The target is a DUF2218 domain-containing protein from Corynebacterium.

Target sequence: MTSSTARVSTQRPARYAKQLAEHFGRKITASWDGETGRGTLLFDAPDRPLRGEVSLVAGEGVLLMHAECESEEQQELLERVVGLHLVRFGQRDELVVRWRRTGGAEGSTWTVADLD

Starting nanobody, numbered sequentially along the chain: QVQLQESGGGLVQPGGSLRLSCAASGFTFSDYDMSWVRQAPGEGREWVSYIYRDGSYTYYARSVKGRFTIARDNVKNTLYLLMDSLKSDDTAVYYCARYPNILSWWDDPPHWGQGTQVTVSS

Predicted complex (target, then binder):
Amino acid sequence: MTSSTARVSTQRPARYAKQLAEHFGRKITASWDGETGRGTLLFDAPDRPLRGEVSLVAGEGVLLMHAECESEEQQELLERVVGLHLVRFGQRDELVVRWRRTGGAEGSTWTVADLD
Amino acid sequence: QVQLQESGGGLVQPGGSLRLSCAASGFTFSDYDMSWVRQAPGEGREWVSYIYRDGSYTYYARSVKGRFTIARDNVKNTLYLLMDSLKSDDTAVYYCARYPNILSWWDDPPHWGQGTQVTVSS
């Protein structure tokens, strides 16, 4: 098991969390609860190359994402998939998704420049 | 029109090896991430391996990691799966899959090849 966390600065954390859950929820098990400010994405589609789980928490000025995967390779792919989608949704806000691995090591970083 | 043609399947004993190939045509192969997916009798499709469009990243399902190797040749427009240490549980039809852009994965289905049968039995 591996894990990573991203703290995404935004004035609209709940909006983006809801958008992530609605987008991925067309294919995977996903949820967003606006009353608690919490949600999950469970990447469980058998015919897609990604297996992992993301916890979403809308905080004050921040969207917190915690991702767990069974391997380092899956963690890298999850960071890319989730990071690029959030950056696309938040282009106007110029969102930056910087993942950090458990133990403080650097994960991947995604910005609008990566959408091309 | 997009075509994916798998080959290299067959009957092999446990512990044996096979190399699958997927010839791609009708699109710019080097623009697409590619995958191998398999389907055992009576089961749904199960992802096996994934390779980034330039070959820089490869990913494997836990059940095949260390035994299978995905590779691509963007000059010959061919995707490969080298399978070593084959087990009876690897018996399946293996499909080459062209994935859409990563941002469209959840909107669009991949394009599938026709499949090649791999049978591992003593």

Every structure and binding outcome here is a prediction, with no measured affinity behind it.

## Mutant 1: W105E

Trp105, in the binder's CDR3, lies against target Pro49, Leu77 and Val81 and makes a backbone hydrogen bond to Arg48. With glutamate there, computed binding goes down. Glu105 trades those contacts for a salt bridge to target Arg26, probably poor compensation for a large ring on a hydrophobic patch.

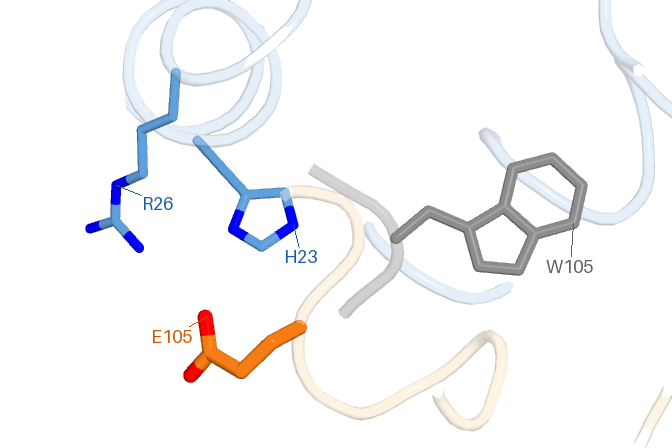
W105E near target His23 and Arg26, with the old side chain in gray overlaid on the new pose, the new one in orange and target residues in blue. In every panel, a dashed line is a polar contact in that particular model; the discussion ignores those that don't recur across predictions.

## Mutant 2: Y99H + P110A

In CDR3, Tyr99 touches target Pro49 and hydrogen-bonds to the Asp47 backbone, while Pro110 grazes target Arg48. The mutant ranks worse. Neither new residue holds a contact; losing the tyrosine's interactions may be the cost, though the proline's share cannot be separated.

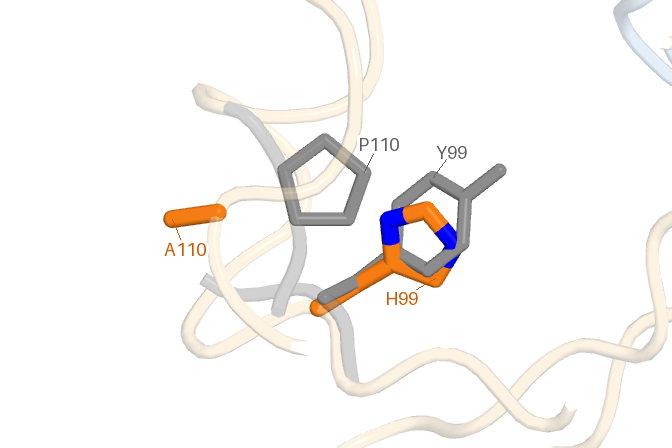
Y99H + P110A, with no target residue near enough to draw.

## Mutant 3: D33E

Asp33 in CDR1 has no lasting contact with the target. Lengthening it leaves computed binding about level. Glu33 reaches target Arg80, but the salt bridge perhaps only repays the cost of desolvating the charges. The starting design remains the running best.

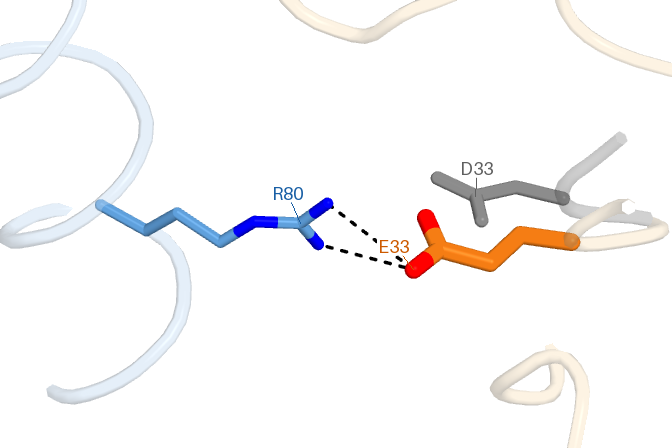
D33E with target Arg80.

## Mutant 4: Y52K + D108H

Tyr52 in CDR2 rests on target Arg80, and Asp108 in CDR3 brushes target Arg48. This pair is predicted to bind better and becomes the running best. In a shifted pose, Lys52 forms a salt bridge with target Glu73, His108 makes a backbone hydrogen bond to target Arg48, and binder Tyr57 bonds to target Ser71. Either mutation could be responsible.

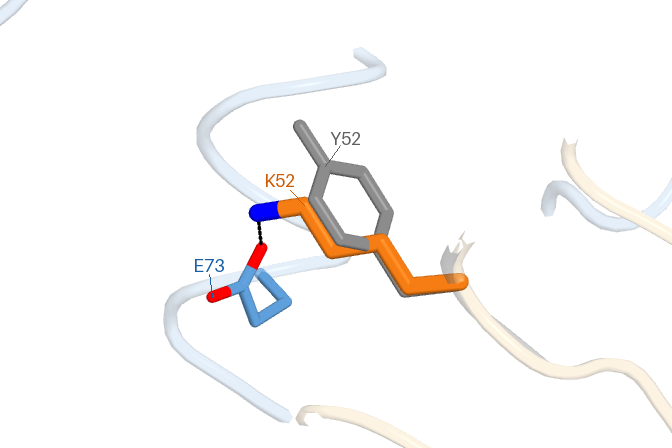
Y52K with target Glu73.

## Mutant 5: L103F

Leu103 in CDR3 now leans on target Arg80. Phenylalanine makes a poorer predicted binder. The ring only skims target Leu84, suggesting that it fits less readily than the smaller, branched leucine.

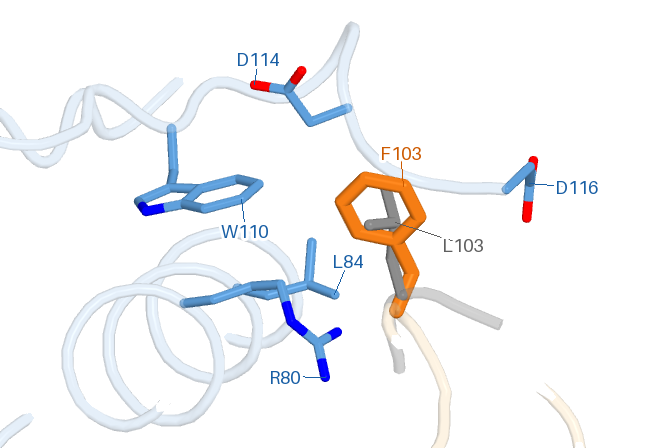
L103F among target Arg80, Leu84, Trp110, Asp114 and Asp116.

## Mutant 6: W106I + H108W

CDR3's Trp106 nestles among target Phe24, Ile28, Phe43, Leu50, Val81 and His85; both it and His108 make backbone hydrogen bonds to target Arg48. Computed binding goes down sharply. The pose moves, and Ile106 lies by target His23, Phe24, Arg26 and Lys27. Since Trp108 keeps its backbone bond, the vacated hydrophobic pocket is the likelier cause.

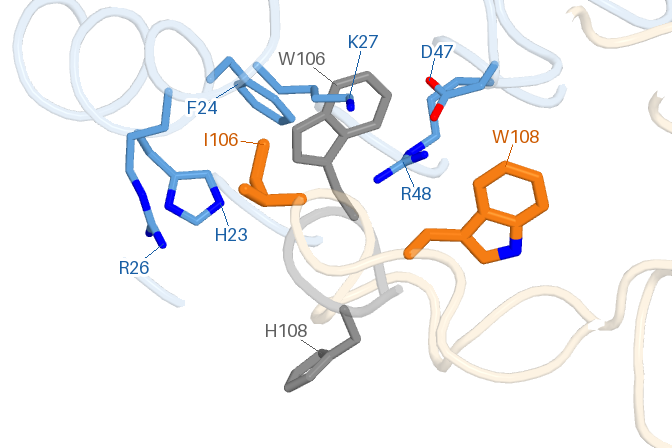
W106I + H108W with target His23, Phe24, Arg26, Lys27, Asp47 and Arg48.

## Mutant 7: Y99N

In the running best, binder Tyr99 sits against target Pro49. The asparagine mutant underperforms in silico. Asn99 has no stable partner, and the CDR2 links to target Glu73, Ser71 and Arg51 disappear, so the ring may help steady this pose.

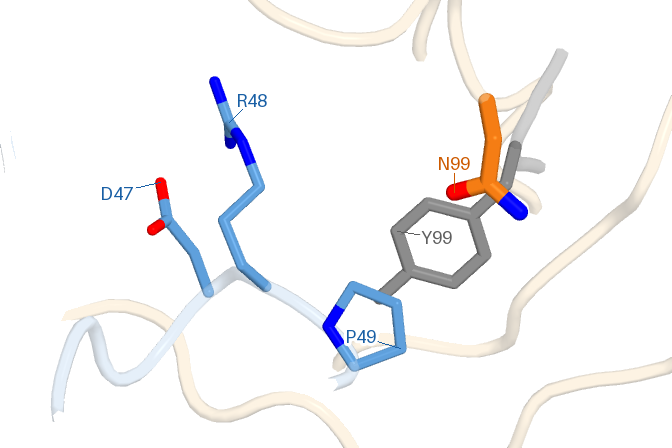
Y99N beside target Asp47, Arg48 and Pro49.

## Mutant 8: Y99F + D107Y

Binder Tyr99 touches target Pro49, while CDR3's Asp107 hydrogen-bonds to target His23 and His85 and pairs with Arg88. Together the mutations rank worse. Phe99 retains the proline contact, but Tyr107 lies against target His23 and Arg26, abandoning His85 and Arg88. That points toward the missing carboxylate.

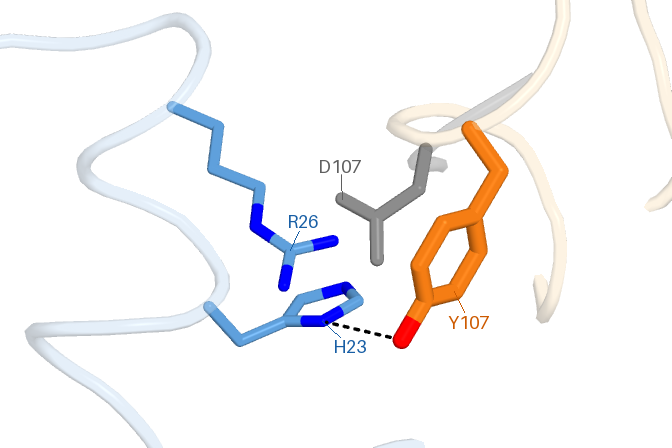
D107Y with target His23 and Arg26.

## Mutant 9: Y99H + H108G

Binder Tyr99 and His108 meet the same target loop, at Pro49 and Arg48 respectively. The mutant ranks about the same and is not kept. His99 preserves the proline contact, while Gly108 loses the backbone bond and binder Lys52 loses its salt bridge. Neither interaction seems indispensable.

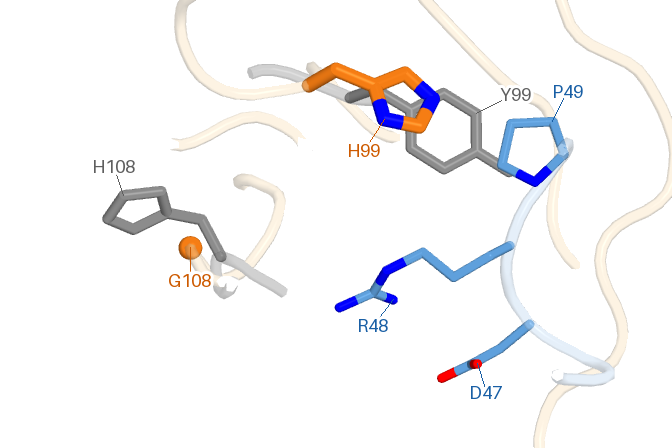
Y99H + H108G beside target Asp47, Arg48 and Pro49.

## Mutant 10: Y57H + W105I

CDR2's Tyr57 bonds to target Ser71 and touches Glu73; binder Trp105 spans target Arg48, Pro49, Leu77 and Val81. The mutant is predicted to bind worse. In the altered pose, His57 scarcely reaches target Arg80, and Ile105 holds the loop residues but not the helical Leu77 and Val81. Binder Lys52 also approaches the like-charged Arg80, so repulsion may add to the lost packing.

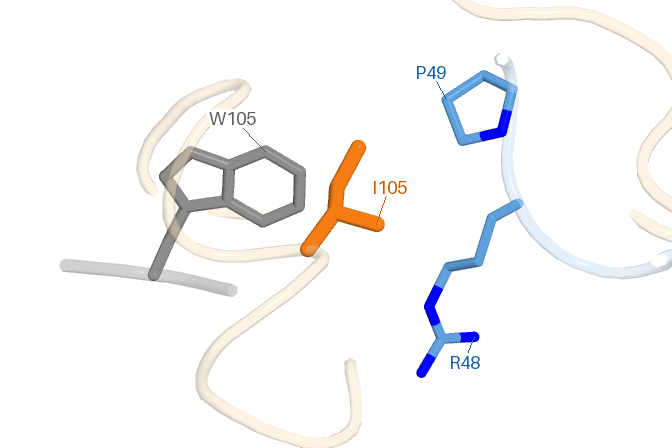
W105I with target Arg48 and Pro49.

## Mutant 11: P100K

Pro100 in CDR3 makes no consistent target contact. With lysine, computed binding goes up, giving a new running best. Lys100 finds no partner either, but the binder resettles: its Arg53 pairs with target Asp116, Tyr57 meets target Arg80 and Tyr59 meets target Leu77, while the Lys52 salt bridge goes. The effect looks indirect, perhaps because removing proline frees the loop's backbone.

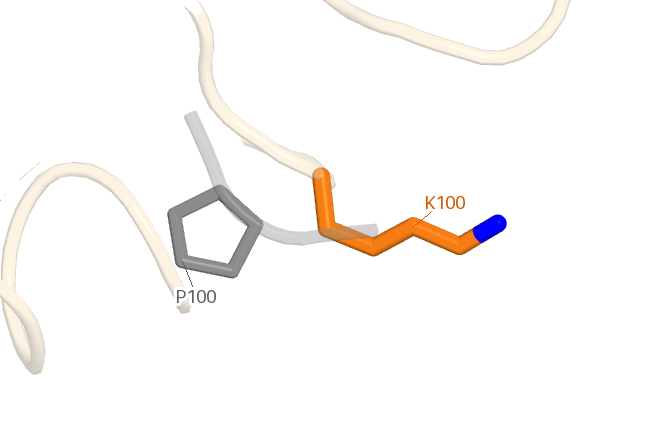
P100K, with no target residue close enough to show.

## Mutant 12: Y57F + W106S

Binder Tyr57 now lies along target Glu76 and Arg80, and Trp106 fills the pocket around target Phe24 and Phe43. This mutant ranks far worse. Its pose is too uncertain for contacts to be read. Serine would be expected to leave the pocket empty, although losing the tyrosine hydroxyl may also matter.

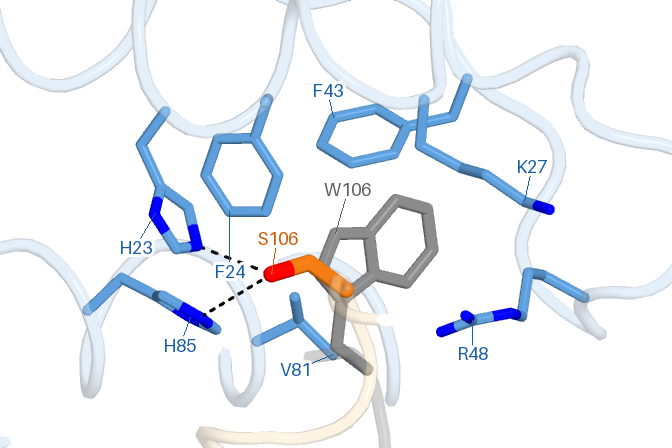
W106S with target His23, Phe24, Lys27, Phe43, Arg48, Val81 and His85.

## Mutant 13: R53K + Y99H

CDR2's Arg53 forms a salt bridge with target Asp116, whereas binder Tyr99 no longer has a regular partner. The pair outperforms the running best in silico and is carried forward. Lys53 only grazes Asp116, His99 stays unengaged, and framework Trp47 gains a hydrogen bond to the target's Asp47 backbone. These contacts do not readily explain the gain.

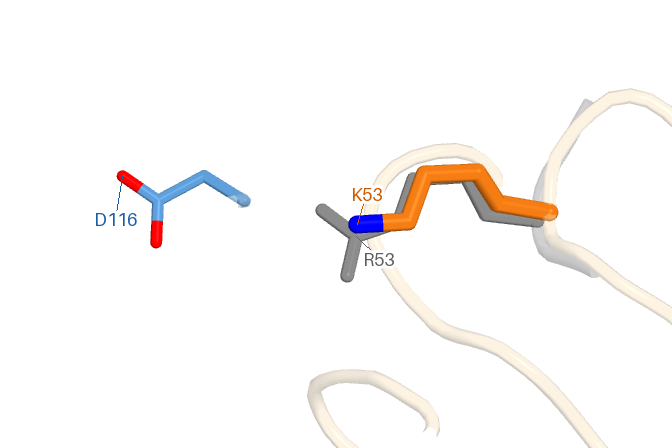
R53K with target Asp116.

## Mutant 14: Y57A

Binder Tyr57 rests against target Arg80. Cutting it back to alanine gives a much poorer predicted binder. Ala57 loses the contact, and binder His108 loses its backbone bond to target Arg48. This single mutation shows that the tyrosine matters here, plausibly because its ring braces the pose against the arginine.

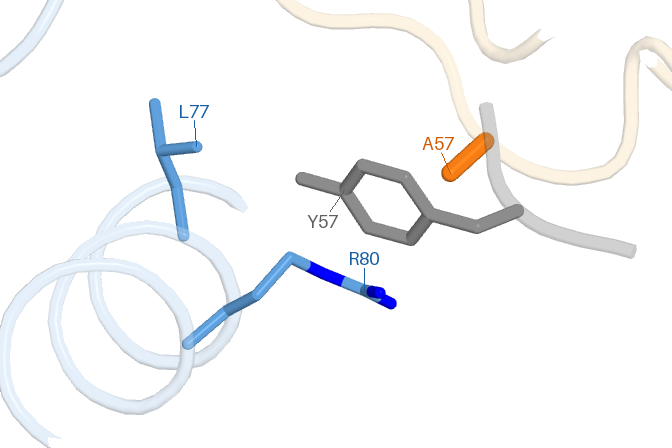
Y57A with target Leu77 and Arg80.

## Mutant 15: L103K + W105Y

Binder Leu103 lies on target Leu84, His85 and Arg88, and binder Trp105 on target Arg48, Pro49 and Leu77. Computed binding goes down steeply. Lys103 reaches target Asp114 and forms a salt bridge with Asp116, while Tyr105 keeps hydrophobic contacts but loses the backbone bond to Arg48. The pose also shifts, parting binder Tyr57 from target Arg80, and these losses may outweigh the new charge pair.

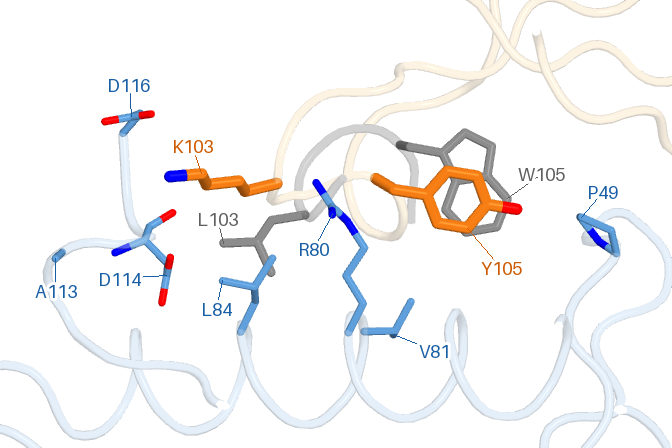
L103K + W105Y with target residues including Pro49, Val81, Leu84, Asp114 and Asp116.

## Mutant 16: K53E + L103Y

Binder Lys53 lightly contacts target Asp116, and Leu103 sits on the target helix at Leu84, His85 and Arg88. The mutant is predicted to bind far worse. Tyr103 keeps those neighbours, Glu53 has none, and binder Tyr57 again leaves target Arg80. An acid near Asp116 or extra bulk on the helix could be to blame.

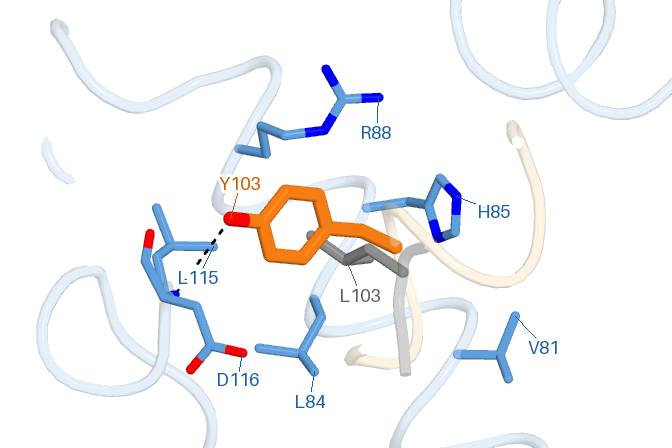
L103Y among target Val81, Leu84, His85, Arg88, Leu115 and Asp116.

## Mutant 17: N101K + D107H

In CDR3, Asn101 just reaches target Asp116, and Asp107 ties together target His23, His85 and Arg88. The mutant underperforms badly in silico. Lys101 settles on nothing, while His107 bonds to target His23 and touches Phe24 but loses His85 and Arg88. A largely neutral ring probably cannot stand in for the acid.

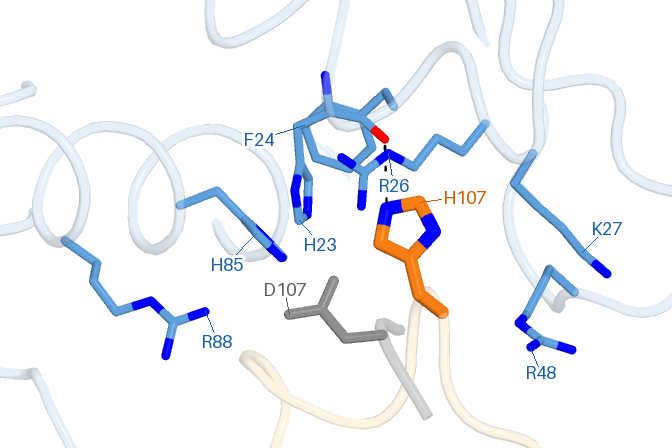
D107H with target residues including His23, Phe24, His85 and Arg88.

## Mutant 18: Y57T + D107E

Binder Tyr57 contacts target Arg80, and binder Asp107 engages target His23, His85 and Arg88. The combination ranks far worse. Thr57 loses its contact, and Glu107 keeps the Arg88 salt bridge but neither histidine bond. Side-chain length may therefore count at 107, though losing Tyr57 could explain the drop alone.

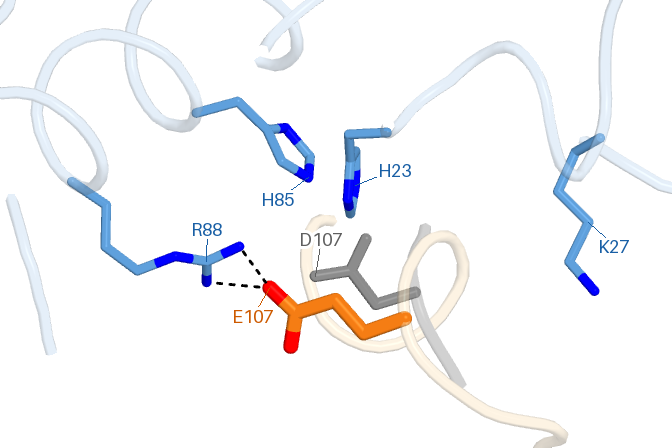
D107E with target His23, Lys27, His85 and Arg88.

## Mutant 19: N101F + L103D

Binder Asn101 skirts target Asp116, while Leu103 covers target Leu84, His85 and Arg88. The result is a far poorer predicted binder. The pose changes, both new residues merely brush target Arg80, and framework Lys65 loses its salt bridge to target Glu73. Aspartate likely suits the leucine's site poorly, but Phe101 may contribute.

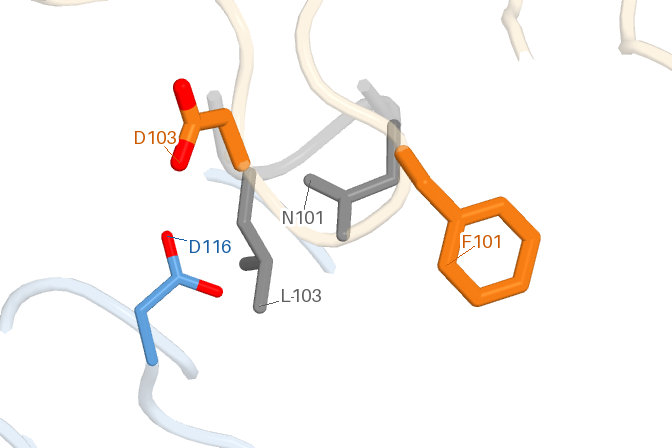
N101F + L103D with target Asp116.

## The resulting design

Mutant 13 is the overall best. It carries Y52K + R53K + Y99H + P100K + D108H, is predicted to bind far better than the starting nanobody, and has a confidently modelled interface.

Final sequence: QVQLQESGGGLVQPGGSLRLSCAASGFTFSDYDMSWVRQAPGEGREWVSYIKKDGSYTYYARSVKGRFTIARDNVKNTLYLLMDSLKSDDTAVYYCARHKNILSWWDHPPHWGQGTQVTVSS

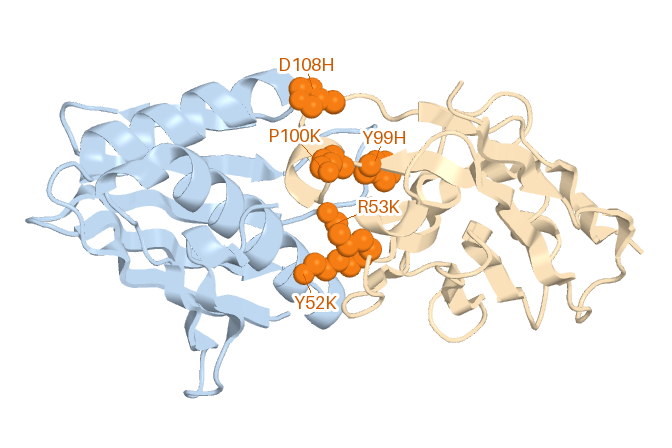
The final complex, with the target in pale blue, the binder in pale orange and side chains that differ from the start as orange spheres.

## What this target wants from a binder

The predictions favor a hydrophobic CDR3 with one well-placed acid. Binder Trp106 fills the pocket lined by target Phe24, Ile28, Phe43, Leu50 and Val81. Binder Trp105 spans from the target's Arg48–Pro49 loop to Leu77, and a medium aliphatic residue, binder Leu103, suits the helix around target Leu84. The short carboxylate of binder Asp107 links target His23, His85 and Arg88. The case for positions 106 and 107 rests on contacts and paired mutations, whereas 103 and 105 were also changed alone.

In CDR2, the predictions favor Tyr57 against target Arg80. Binder Tyr59 lies along the same helix, and framework Arg62 and Lys65 supply positive charges for target Glu70 and Glu73, though these three binder positions were never mutated.

The computed gains come from positions around this core, most with little direct contact in the final model. The predictions argue against shrinking the aromatics at binder positions 57, 105 and 106, putting charge at 103 or 105, enlarging Leu103 or replacing Asp107. A new salt bridge is not enough by itself to raise predicted binding, especially when it comes at the expense of hydrophobic contact.